A tryptophan lies exposed on the surface of this target, a large aromatic side chain open to whatever a binder brings to it. Around it runs a strand of small and greasy residues, with a rim that turns polar and charged. The target is the FeS cluster biogenesis domain-containing protein from unclassified Bacillota, and the sequence below may be only one domain of it. The binder is a nanobody, a single antibody domain that reaches its target mostly through three loops, CDR1 to CDR3.

Target sequence: MRITDNAKIVLQKVMLENERDCLWVGLQETCCGTSISVALAIAAEDDKVIEINGVPVIMQLEAVERADSIEIDEKDGQLFFNDTQAADCANCSH

Starting nanobody sequence: QVQLVESGGGLVQAGGSLKVSCAASGRGFLLPHMAWFRQAPGKEREFVSGIRWDGIARYADSVKGRFTISRDNTKNTVSLQMDSLKPEDTAVYYCAANPDLFNESFEEGGFHYWGQGTQVTVSS

Every structure and every binding effect described here was computed, not measured. Residues are numbered sequentially along each chain, so the nanobody numbers do not follow an antibody scheme.

In the starting model, the tryptophan is the target's Trp24. The binder's CDR1 covers it with Arg27 and Phe29, and Arg27 also forms a salt bridge with the target's Asp47. Next door, Leu30 sits against the target's Asn18, Arg20 and Leu40. CDR3 supplies the other half: Asp100 and His112 hydrogen-bond to the target's Gln28, Leu101 pairs backbone to backbone with Val38, and Phe102 settles among Val38, Ile72, Leu79, Phe80 and Phe81. Each mutant below was built on the best design so far, and its replacements were kept only if it ranked better.

## D100G and L101F

This mutant changed two neighbors in CDR3, and it ranked about level with the starting design in silico, so neither replacement was kept. Asp100 had hydrogen-bonded to the target's Gln28, and Gly100, with no side chain to offer, lost that bond. Leu101 had paired with Val38 and rested against Val38 and Leu40, whereas Phe101 made only slight contact with Phe81. In return, the binder's Pro99 took up backbone pairing with Val38, and Trp53 reached Leu79. These gains may have offset the losses, but the two replacements cannot be judged separately.

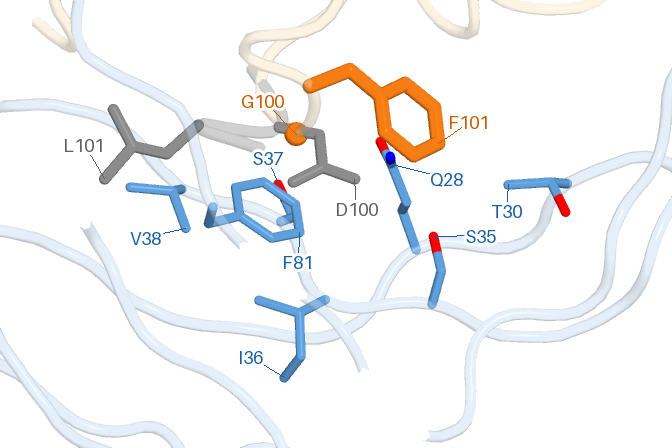
D100G and L101F, with the old side chains in gray, the new ones in orange and target residues including Gln28, Val38 and Phe81 in blue. The close-ups each come from a single predicted structure, whose polar contacts are dashed; only those that persist from model to model count as bonds in the text.

## A57T

The replacement of Ala57 by threonine, in CDR2, improved the modelled interface, and the mutant became the best design so far. Neither Ala57 nor Thr57 held a steady contact with the target. The one recorded change was in CDR3, where the side chain of Asp100 gained a hydrogen bond to the backbone of the target's Val38 while keeping its bond to Gln28. How a change in CDR2 would bring that about is not clear from the contacts.

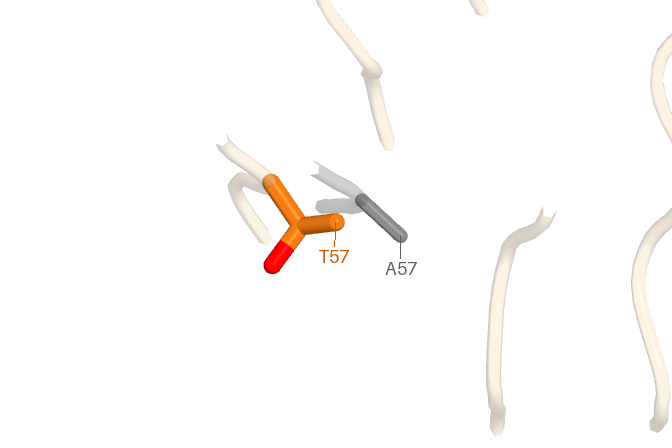
A57T in CDR2, where no target residue is close enough to be drawn.

## F29N

With asparagine in place of Phe29, in CDR1, the mutant ranked worse in the predictions, and phenylalanine stayed. Phe29 had lain against Trp24, Ala39 and Ala41 on the target, and its backbone had hydrogen-bonded to Arg20. Asn29 could not be placed reliably in the model, so its own contacts cannot be read. A likely reason for the drop is that a small polar side chain is a poor substitute for a large aromatic one on such a greasy patch.

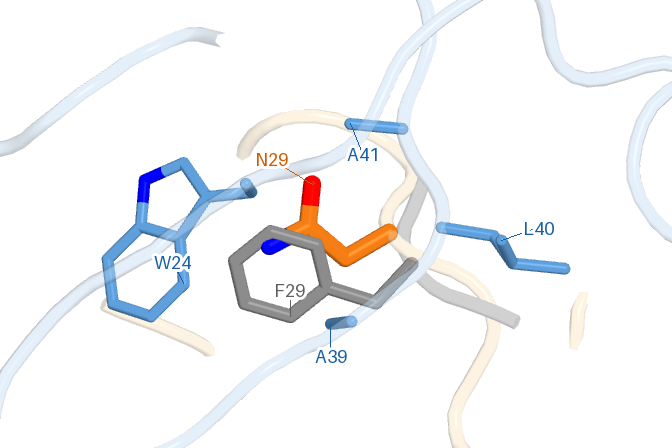
F29N in CDR1, with the target's Trp24, Ala39, Leu40 and Ala41.

## P99R

Replacing Pro99 with arginine, at the start of the CDR3 contact region, gave a mutant that outperformed the best design so far in silico and took its place. Pro99 had made only marginal contact with the target's Val38 and Ala39. Arg99 lay against Trp24 and Ala39, and its side chain hydrogen-bonded to the backbone of Leu27 and to Ser37. The probable advantage is that a long, charged side chain can form hydrogen bonds that proline's cannot, while still covering part of the tryptophan.

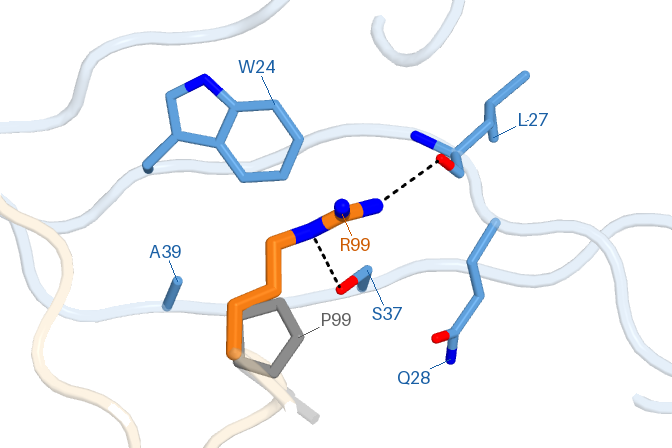
P99R in CDR3, with the target's Trp24, Leu27, Gln28, Ser37 and Ala39.

## H112S

Near the end of CDR3, serine replaced His112, and the predicted ranking hardly moved. The best design so far therefore kept its histidine. His112 had hydrogen-bonded to the target's Gln28, while the shorter Ser112 had no steady contact with the target at all. The model thus seems to place little weight on this bond, perhaps because Asp100 also engages Gln28.

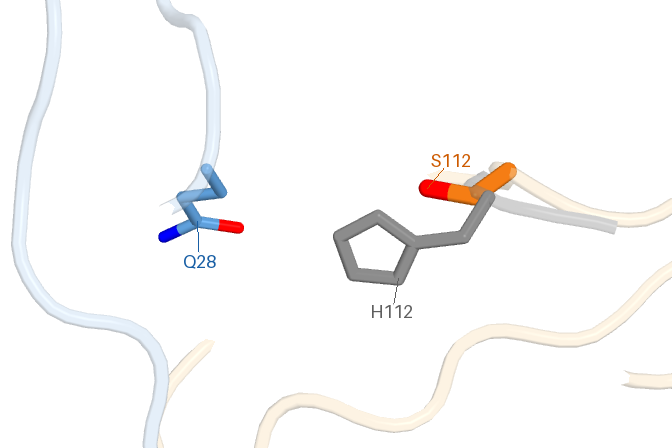
H112S in CDR3, with the target's Gln28.

## E107T

Glu107 also belongs to CDR3, but to a part of the loop that held no steady contact with the target. Its replacement by threonine left the modelled interface essentially unchanged, and the mutant was not carried forward. Thr107 made no steady contact either. Removing a negative charge here neither cost nor gained anything noticeable, which fits a side chain that takes little part in binding.

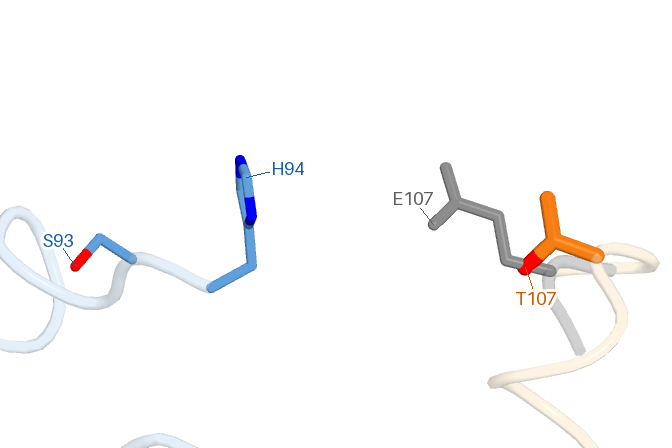
E107T in CDR3, with the target's Ser93 and His94.

## D100M

Methionine replaced Asp100, and the mutant ranked far worse in silico, so aspartate stayed. Asp100 had used its side chain to hydrogen-bond to both Gln28 and the backbone of Val38. Met100 rested against Gln28 but formed neither bond. A bulky, greasy side chain probably suits this polar spot badly. The lost bonds alone may not be the whole story, since Gly100 had also given up the bond to Gln28 without a predicted penalty, though it came alongside L101F.

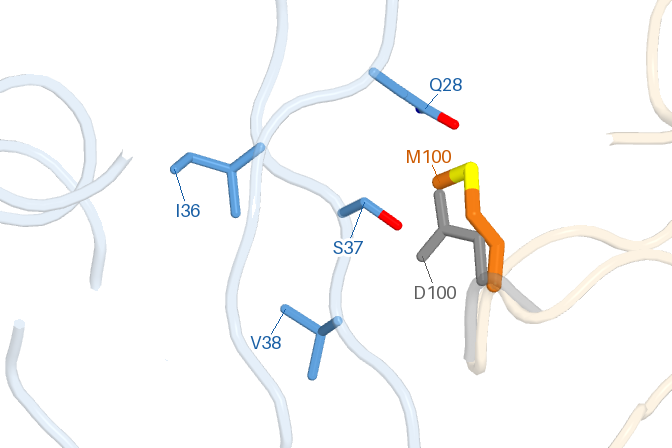
D100M in CDR3, with the target's Gln28, Ile36, Ser37 and Val38.

## L30R

In CDR1, arginine took the place of Leu30, and the predicted interface deteriorated sharply. The replacement was dropped. Leu30 had nestled against the target's Asn18, Arg20 and Leu40 and had paired with Leu40 backbone to backbone. No reliable position was found for Arg30, so what it did instead is unknown. The likely problem is a charged side chain where a greasy one had matched Leu40.

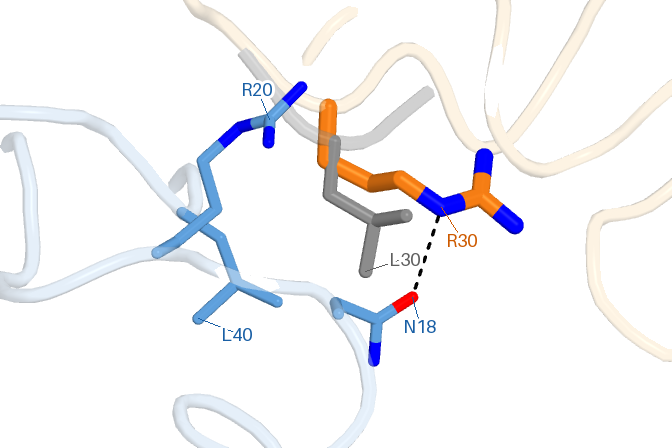
L30R in CDR1, with the target's Asn18, Arg20 and Leu40.

## D100I

This mutant put isoleucine at position 100, and it too underperformed the best design so far by a wide margin in silico. Aspartate was retained. Both of Asp100's hydrogen bonds, to Gln28 and to the backbone of Val38, disappeared, and Ile100 only grazed Gln28. The disturbance spread: the binder's Leu101 lost its contact with Leu40, and His112 lost its bond to Gln28. As with methionine, a greasy side chain seems out of place beside this polar part of the target.

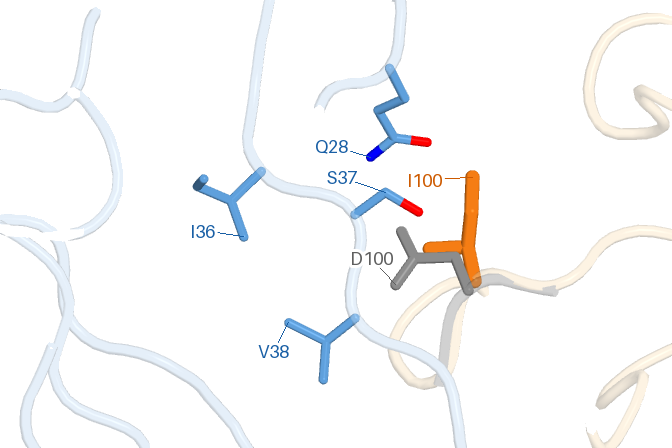
D100I in CDR3, with the target's Gln28, Ile36, Ser37 and Val38.

## P32A and H33I

Two neighbors at the end of CDR1 changed together: Pro32 to alanine and His33 to isoleucine. The mutant ranked better in the predictions and became the best design so far. None of the four side chains, old or new, held a steady contact with the target. The only recorded gain was at His112 in CDR3, which now also rested against Gln28. The contacts do not explain the improvement, and nothing here shows which replacement mattered.

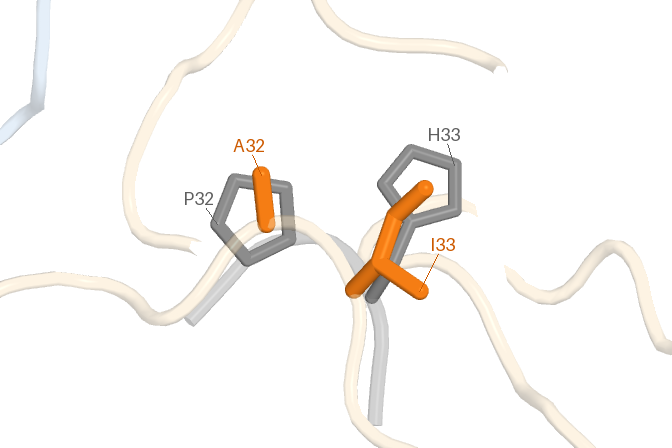
P32A and H33I in CDR1, where no target residue is close enough to be drawn.

## L30N and D100S

One replacement fell in CDR1 and the other in CDR3, and together they made the modelled interface much worse. Neither was kept. Leu30 had covered Asn18, Arg20 and Leu40, while Asp100 had hydrogen-bonded to Gln28 and lain against it. Neither Asn30 nor Ser100 could be placed with confidence. Asparagine, like the arginine tried before it, swaps a greasy side chain for a polar one at position 30, which may account for part of the drop. The share due to serine cannot be separated out.

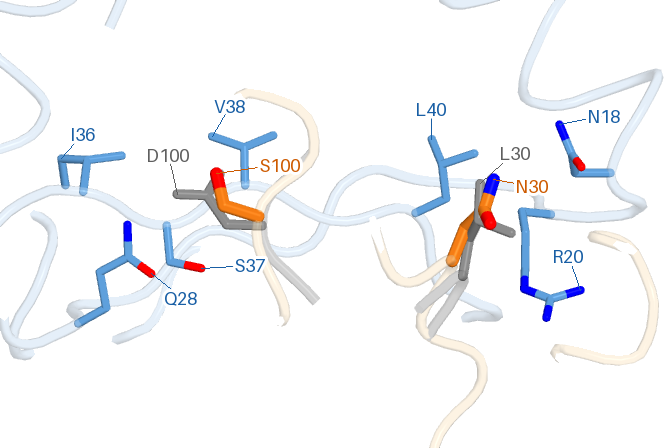
L30N and D100S, with target residues including Asn18, Arg20, Gln28, Val38 and Leu40.

## G110D

Aspartate replaced Gly110, late in CDR3, and the mutant ranked about the same as the best design so far, which stayed as it was. Neither Gly110 nor Asp110 had a steady contact with the target. The added negative charge found no partner there, which is consistent with the flat result in silico.

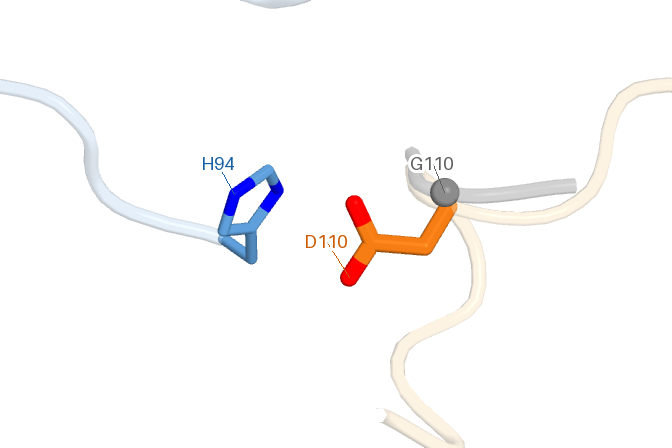
G110D in CDR3, with the target's His94.

## N103L

Leucine took the place of Asn103, just past the CDR3 residues that touch the target. The predicted ranking was again about level, and asparagine stayed. Position 103 had no steady contact before or after. Nearby, though, Arg99 lost its hydrogen bonds to the backbone of Leu27 and to Ser37. That the ranking held without them suggests that these bonds may not account for all of Arg99's predicted value.

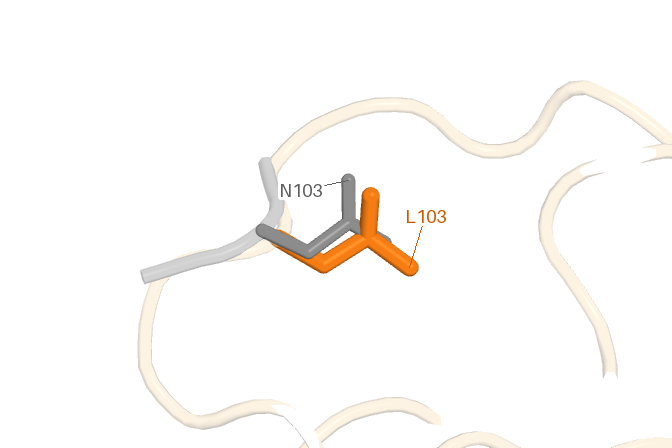
N103L in CDR3, where no target residue is close enough to be drawn.

## D100F

Phenylalanine at position 100 gave a mutant that ranked worse in silico, and Asp100 was kept once more. The aspartate had hydrogen-bonded to Gln28 and rested against it. Phe100 touched more of the target, lying against Gln28, Ser37 and Phe81, but it lost the hydrogen bond, and His112 no longer rested against Gln28. Extra aromatic contact apparently did not make up for placing a large greasy group at this polar spot.

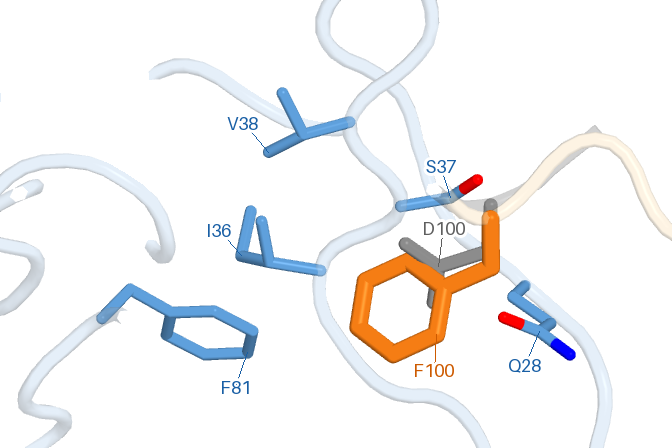
D100F in CDR3, with the target's Gln28, Ile36, Ser37, Val38 and Phe81.

## F111M

Methionine replaced Phe111, beside His112 in CDR3. The mutant outperformed the best design so far in silico and succeeded it. Neither Phe111 nor Met111 had a steady contact with the target. Elsewhere the changes were mixed: the binder's Arg27 now lay against Trp24, while His112 stopped resting against Gln28. The added cover on the tryptophan may have helped, but the contacts give no firm explanation.

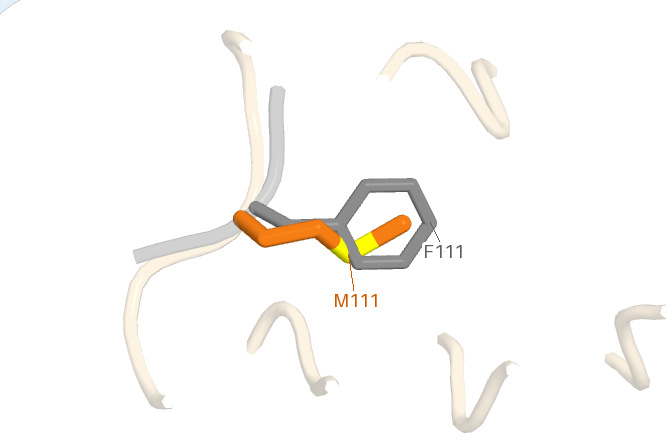
F111M in CDR3, where no target residue is close enough to be drawn.

## R99P

This mutant returned position 99 to its original proline, and the modelled interface deteriorated, so Arg99 stayed. With the arginine went its contact with Trp24, its hydrogen bonds to the backbone of Leu27 and to Ser37, and also Arg27's contact with Trp24. Pro99 again made only marginal contact with Val38 and Ala39. The result mirrors the earlier P99R and supports the same inference: a long, charged side chain suits this place better than proline.

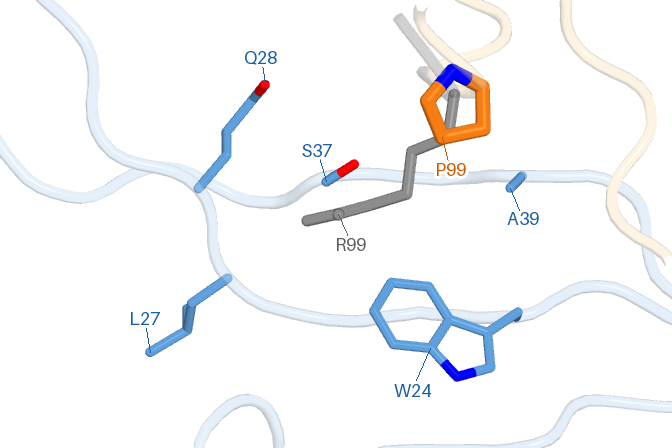
R99P in CDR3, with the target's Trp24, Leu27, Gln28, Ser37 and Ala39.

## The final design

The best design of all is the F111M mutant, which carries P32A, H33I, A57T, P99R and F111M. It ranked far better than the starting design in the predictions, and its modelled interface is a confident one.

Final nanobody sequence: QVQLVESGGGLVQAGGSLKVSCAASGRGFLLAIMAWFRQAPGKEREFVSGIRWDGITRYADSVKGRFTISRDNTKNTVSLQMDSLKPEDTAVYYCAANRDLFNESFEEGGMHYWGQGTQVTVSS

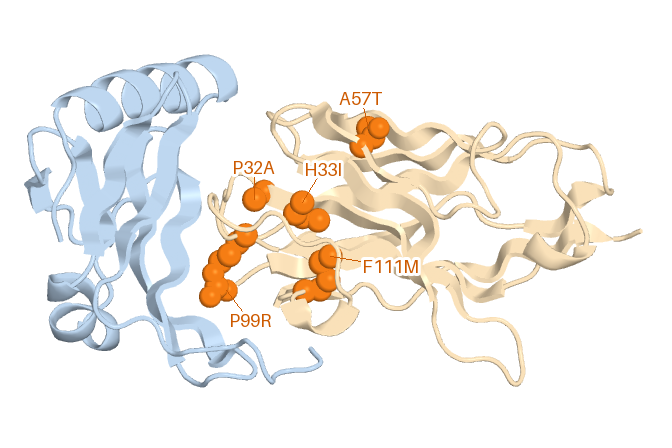
The whole final complex, with the target in pale blue, the binder in pale orange and the side chains that differ from the start as orange spheres.

## What this target wants from a binder

The predictions favor a binder that covers Trp24 and the greasy strand beside it, then meets the polar rim with matching polar groups. In CDR1, position 29 favors a large aromatic side chain against Trp24, Ala39 and Ala41, and position 30 a greasy one against Leu40. Small polar or charged replacements there ranked worse, although L30N was tried only together with D100S.

In CDR3, position 99 favors a long, positively charged side chain that can lie on Trp24 and hydrogen-bond nearby. This is the best-supported lesson, since the change was modelled in both directions. Position 100 favors aspartate facing Gln28, and bulky greasy side chains are best avoided there. Glycine ranked level alongside L101F, so the hydrogen bond may not be essential. His112 looks replaceable.

Arg27, which bridges to Asp47, and Phe102, which fills the pocket around Phe80 and Phe81, also carry the final interface, but neither was varied, so their importance is only inferred. Finally, A57T, F111M and the pair P32A and H33I ranked better without touching the target. Positions away from the contact surface therefore deserve attention too, even when the contacts cannot say why.